Student: The target is a bacterial gamma-glutamylcyclotransferase AIG2-like domain-containing protein: MTKKYYAAYGSNLNIAAMRRRCPEAEIAGTAELKNYALVCKGLPPRVFLTLEPQAGGGIPLGIWAVTARDEAALDRYEDHPALYRKETVRVRLKTRDSGRAAHVDAFLYIMAEGMPEGTPDDAYRALCRAGFRDFGFDEHILDRPFKING

The starting design is a 68-residue minibinder: MKTPRDFLAEYLADQAELAVKLKRFLSGKVTEEEREEFKKYFTRYIARKEKRTAEETGIDDPFDAVPA

How does it sit?

Tutor: Every structure and binding outcome here is computed, and none is measured. Two binder helices gather L22, F25, L26, F38 and F42 against a hydrophobic patch made of target L43, L83 and M115. Binder Y45 and K49 engage target D79, and binder E50 pairs with target R46. A tail loop then runs past target R20, R21 and F48.

Student: What happens with L to W at position 22, T to E at position 43 and Y to R at position 45?

Tutor: A large predicted loss, with no reliable pose. Binder L22 packs against target A82 and L83, where tryptophan may be too bulky, and binder Y45 hydrogen-bonds to target D79. With three edits together, the cause stays open.

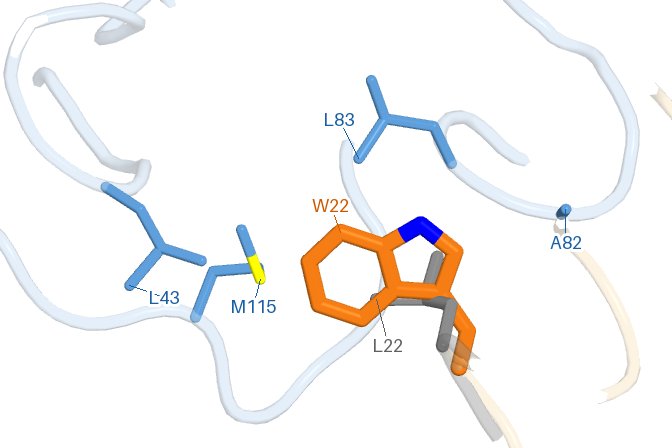
L to W at position 22, overlaid on the earlier pose, with the old side chain gray, the new one orange, and target L43, A82, L83 and M115 blue. Each close-up shows one of several predicted models, with close polar atoms joined by dashes; a bond that most other predictions lack is treated as absent in the text.

Student: And T to N at position 43 alone?

Tutor: This mutant is superior by the score and becomes the current lead. On the second helix, threonine only grazes the target. Asparagine rests on target P45 and hydrogen-bonds to target R46, probably because its amide reaches farther.

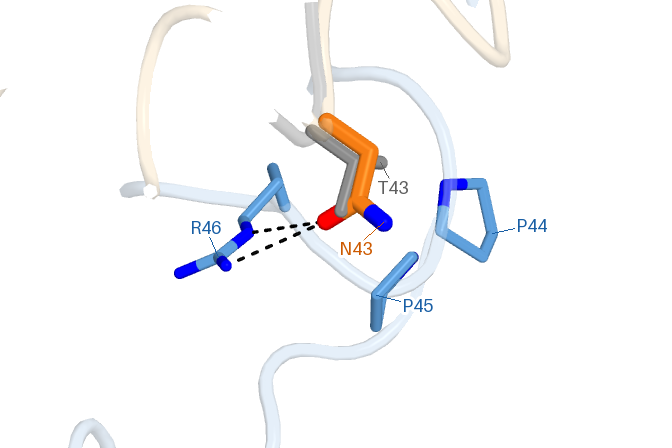
T to N at position 43, beside target P44, P45 and R46.

Student: What about K to T at position 49 with F to W at position 63?

Tutor: It is far inferior by the score and cannot be placed with confidence. Threonine lacks the length and charge for the salt bridge between binder K49 and target D79, though the bigger ring in the tail could also matter.

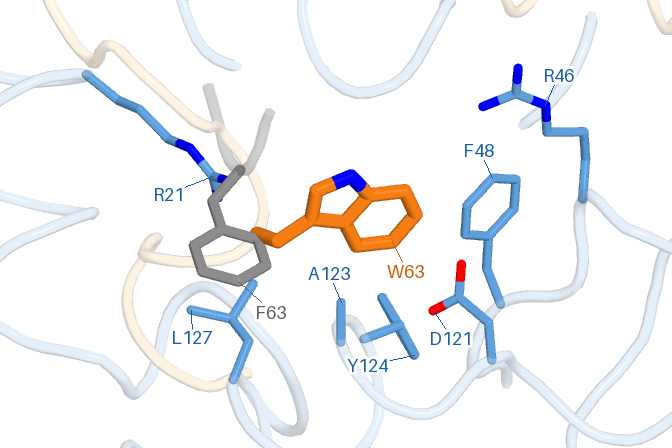
F to W at position 63, overlaid on the earlier pose near target R21, A123 and L127.

Student: Q to R at position 15, L to M at position 26 and R to I at position 35?

Tutor: The predicted loss is large, and the pose is uncertain. In the current lead, Q15 hydrogen-bonds to the backbone of target H80, L26 covers target G114 and M115, and R35 has no consistent partner. The contacts single out no culprit.

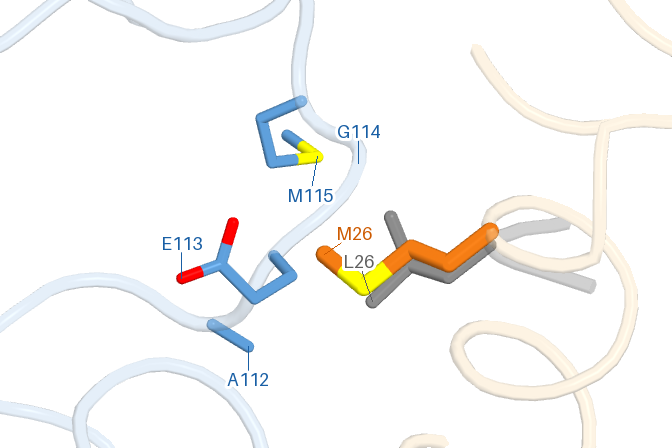
L to M at position 26, near target E113, G114 and M115.

Student: How do N to E at position 43 and A to L at position 68 fare?

Tutor: They bring a large predicted loss. Glutamate gives up the hydrogen bond to target R46 despite its complementary charge. The binder's terminal alanine makes backbone hydrogen bonds to target S11, E78 and Y124, whereas leucine only brushes them, perhaps being too big to settle there.

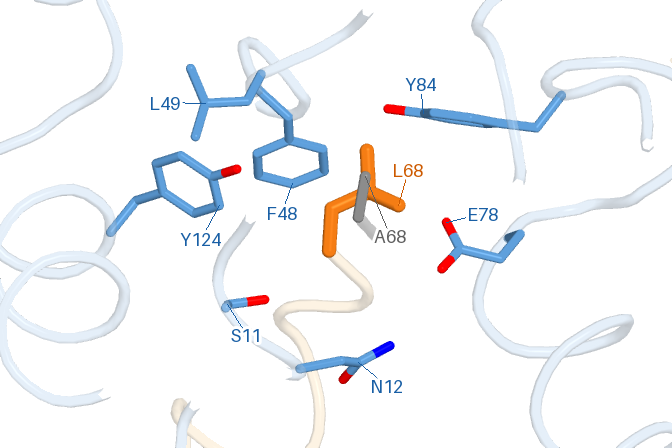
A to L at position 68, among target S11, E78, Y84 and Y124.

Student: Q to L at position 15 with N to Q at position 43?

Tutor: That pair is inferior by the score. Binder L15 trades a hydrogen bond for packing against target D79. The longer amide at 43 bonds to the backbone of target P44 instead of target R46, possibly a poorer arrangement.

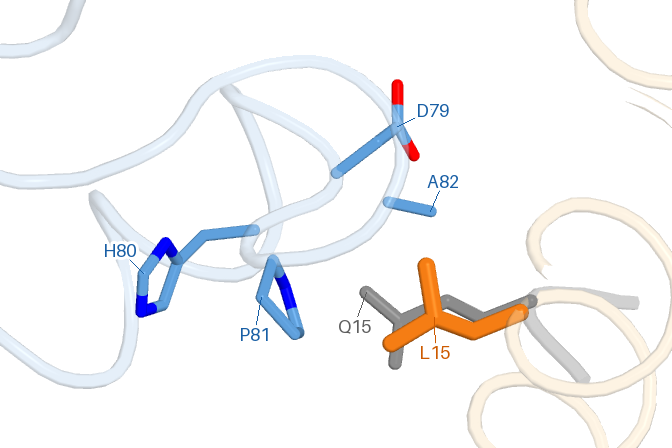
Q to L at position 15, beside target D79, H80 and A82.

Student: Q to L at position 15, F to S at position 63 and D to N at position 64?

Tutor: A large predicted loss follows, without a dependable pose. The edits remove the ring lying on target A123 and L127 and the charge paired with target R20. Giving up both may loosen the tail.

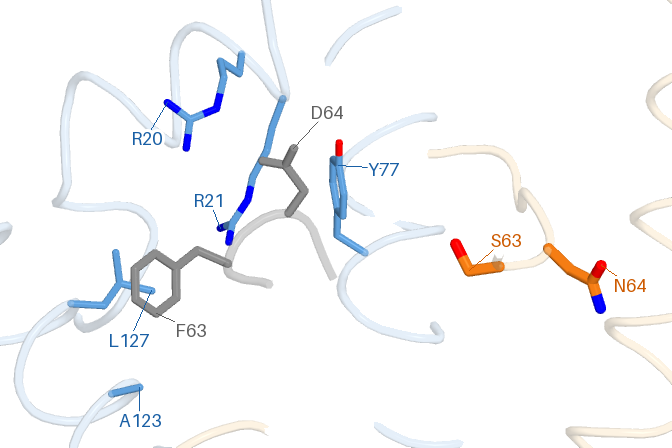
F to S at position 63 and D to N at position 64, overlaid on the earlier pose near target R20, R21 and L127.

Student: What does F to Y at position 63 do?

Tutor: The score is essentially unchanged. Tyrosine keeps the packing against target A123 and L127 and the backbone bond to target R21, so its hydroxyl seems to add nothing. The current lead keeps phenylalanine.

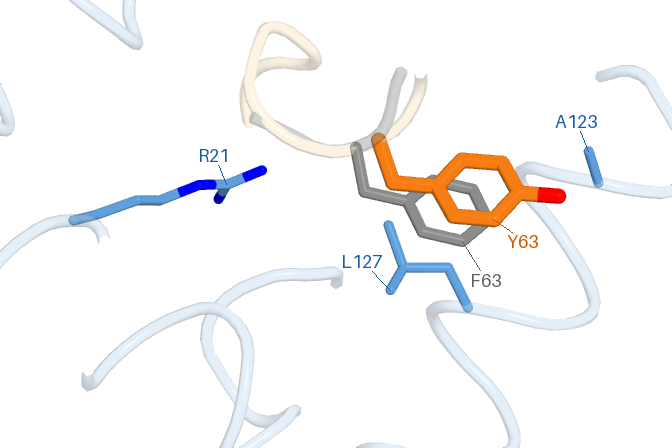
F to Y at position 63, with target R21, A123 and L127.

Student: Q to L at position 15, F to T at position 63 and D to I at position 64?

Tutor: This mutant is far inferior by the score. Again the tail loses its aromatic ring and an acid that pairs with target R20, but there is no trustworthy pose to show which edit matters.

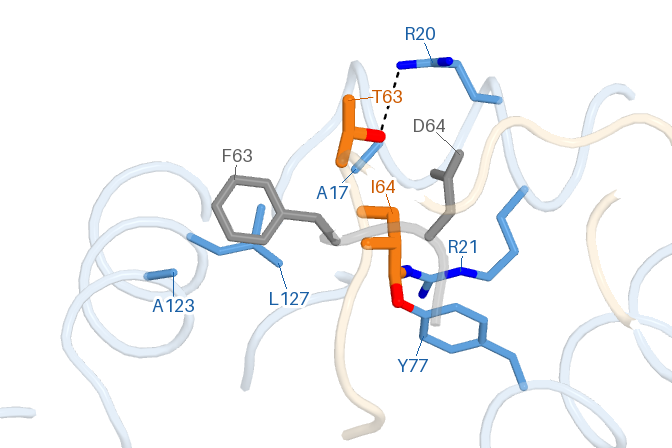
F to T at position 63 and D to I at position 64, near target R20, R21 and L127.

Student: How about V to L at position 66 and A to T at position 68?

Tutor: It is a predicted loss. Binder L66 adds packing against target F48, and binder T68 keeps alanine's partners, so the contacts do not explain it.

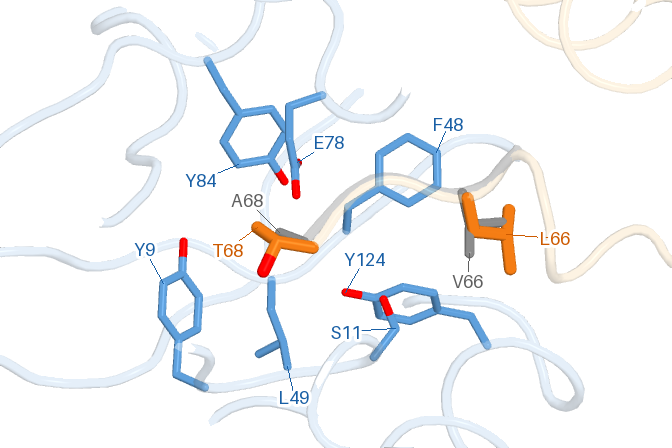
V to L at position 66 and A to T at position 68, among target S11, F48, E78 and Y124.

Student: F to W at position 42 with A to W at position 68?

Tutor: By the score, it is inferior. Binder W42 gains hydrogen bonds to the backbone of target L43 and P44 but leaves target M115. Binder W68 leans on target F48 and loses the terminal hydrogen bonds, again suggesting little room there.

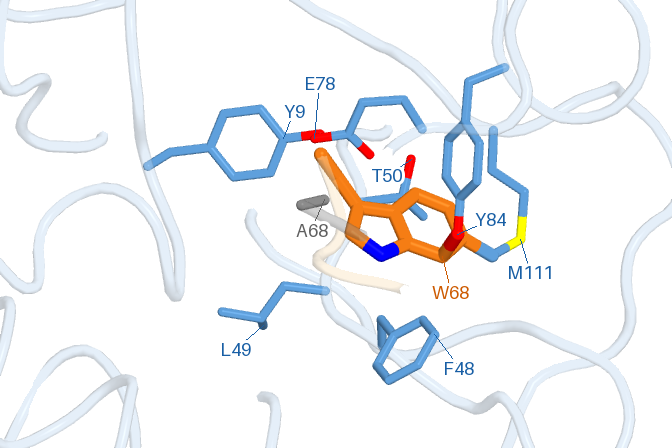
A to W at position 68, near target Y9, F48, E78 and Y84.

Student: D to L at position 64 with V to W at position 66?

Tutor: A predicted gain, and both edits join the current lead. Binder L64 replaces the salt bridge to target R20 with packing, which arginine's long carbon chain allows, and its backbone bonds to target R21. Binder W66 spreads over target F48, A123 and Y124, where valine packs against only the last. The broader nonpolar contact probably helps, though neither edit is isolated.

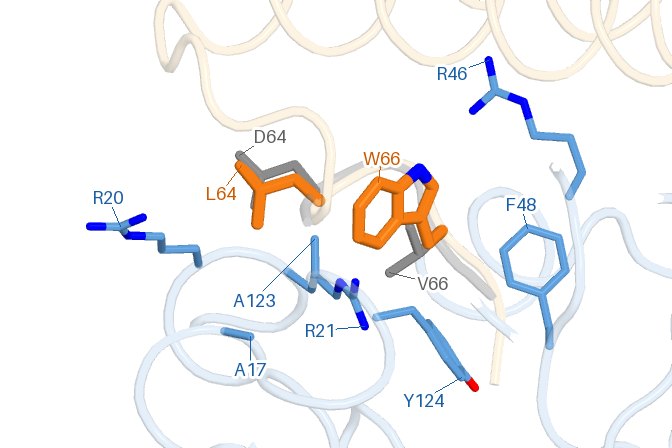
D to L at position 64 and V to W at position 66, with target R20, R21, F48 and Y124.

Student: What about K to H at position 49 alone?

Tutor: That one edit gives a large predicted loss and no credible pose. Lysine forms a salt bridge with target D79 and hydrogen-bonds to the backbone of target Y77. Histidine, shorter and mostly neutral, probably cannot replace it.

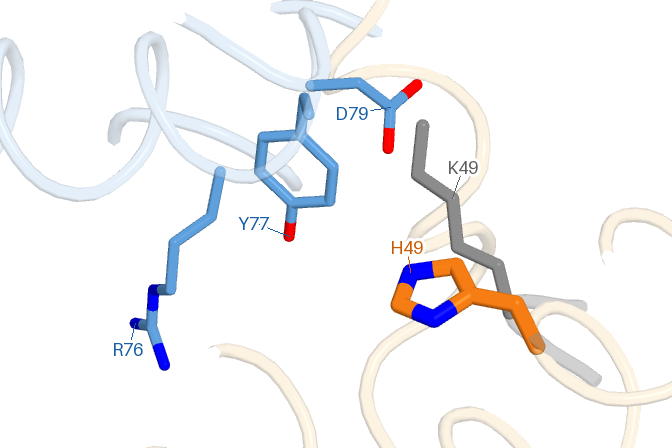
K to H at position 49, overlaid on the earlier pose beside target R76, Y77 and D79.

Student: And Q to T at position 15 together with K to H at position 49?

Tutor: It too is far inferior by the score, with its placement unresolved. The histidine alone is enough for that, and threonine on the first helix offers no rescue.

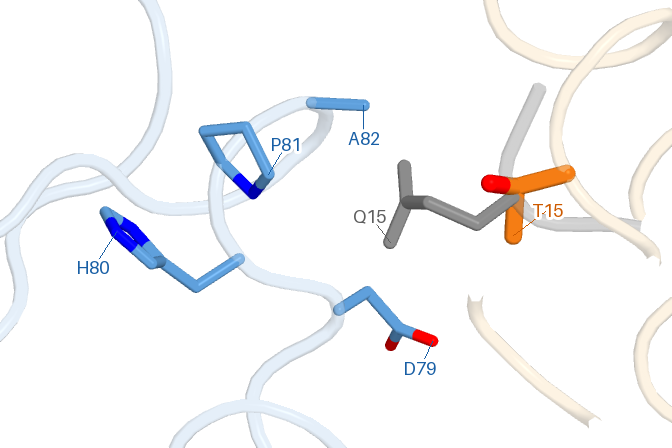
Q to T at position 15, overlaid on the earlier pose near target D79 and H80.

Student: L to I at position 64?

Tutor: The two score about level, so leucine stays. Isoleucine keeps the contacts with target R20 and R21 and adds target Y77, suggesting that either hydrophobic shape serves.

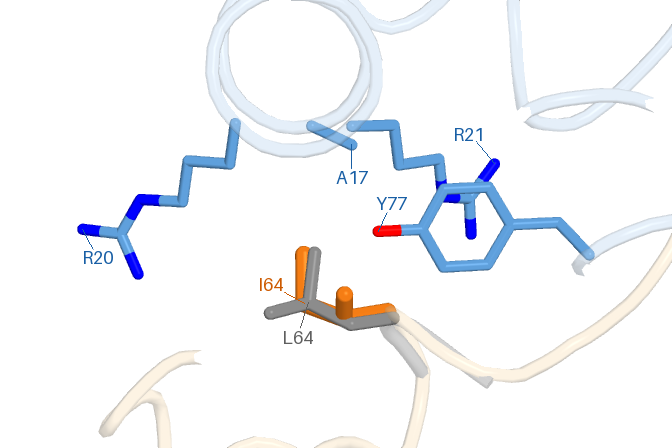
L to I at position 64, among target A17, R20, R21 and Y77.

Student: F to W at position 42 with I to L at position 46?

Tutor: The result is a predicted loss. Binder W42 again bonds to the backbone of target L43 and loses target M115. Binder L46 exchanges target F48 for target P45, and binder N43 loses its bond to target R46. The larger ring may unsettle this patch, although it never appears alone.

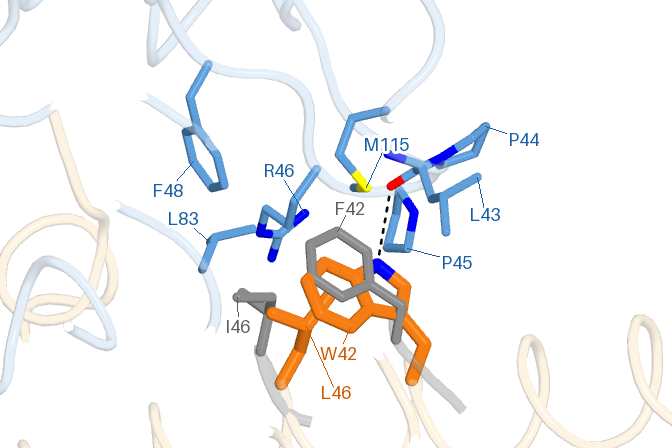
F to W at position 42 and I to L at position 46, with target L43, R46, F48 and M115.

Student: Q to L at position 15, I to M at position 46 and F to T at position 63?

Tutor: This mutant is superior by the score, and all three edits enter the current lead. Binder L15 swaps a hydrogen bond for packing against target D79 and H80, and flexible binder M46 keeps target R46 and F48. Binder T63 loses the ring's packing but retains the backbone bond to target R21.

No edit earns separate credit. Binder L15 and T63 also occur in losing mutants, so context seems to matter: perhaps binder W66 now holds the tail well enough to spare the ring at 63.

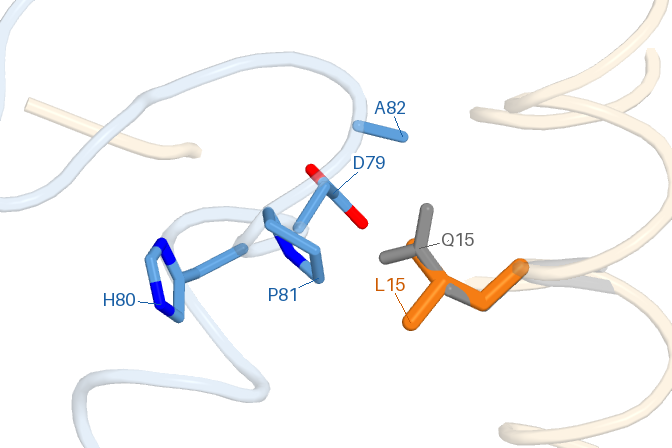
Q to L at position 15, with target D79, H80, P81 and A82.

Student: F to L at position 25 with R to V at position 35?

Tutor: It shows a large predicted loss and no convincing pose. Binder F25 spans target L43 and M115, while binder R35 only skims the surface. Losing the ring is the likelier cause, though valine also suits helices poorly.

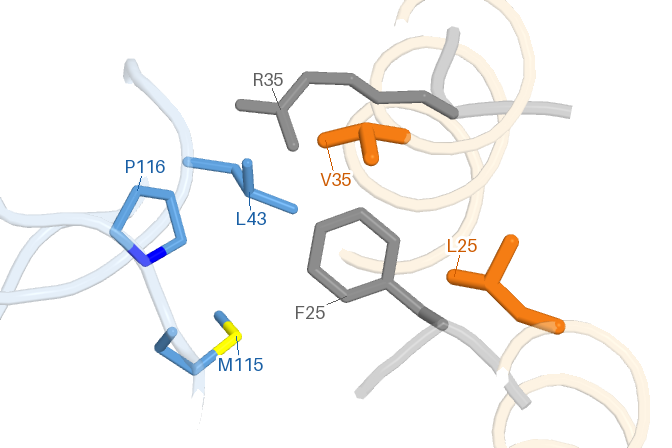
F to L at position 25 and R to V at position 35, overlaid on the earlier pose near target L43, M115 and P116.

Student: Which design ranks highest overall?

Tutor: The current lead, with L15, N43, M46, T63, L64 and W66: MKTPRDFLAEYLADLAELAVKLKRFLSGKVTEEEREEFKKYFNRYMARKEKRTAEETGIDDPTLAWPA

It is far superior to the start by the score, and its interface is predicted with confidence.

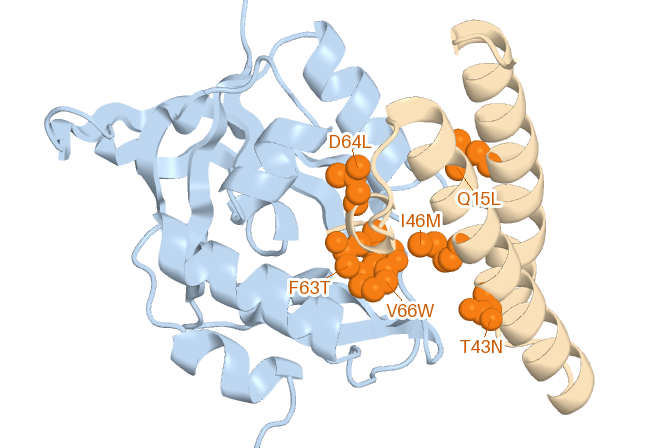
The whole final complex, with the target pale blue, the binder pale orange, and side chains that differ from the start as orange spheres.

Student: So what does this target want from a binder?

Tutor: On the binder's helices, the predictions favor phenylalanines at 25 and 42, with hydrophobic neighbors, over target L43, L83 and M115. They favor asparagine at 43 for target R46, and a long, positive lysine at 49 that shares target D79 with binder Y45. The asparagine and lysine have the cleanest support, from single edits. Leucine at 15 and methionine at 46 fit in the best combination.

In the tail, they favor leucine or isoleucine at 64 along target R20, tryptophan at 66 across target F48 and Y124, and a small alanine at 68 whose backbone can hydrogen-bond. With those present, position 63 need not be aromatic.

They argue against histidine at 49 and, from combined edits only, against threonine there, leucine at 25, tryptophan at 42, glutamate or glutamine at 43, and larger side chains at 68.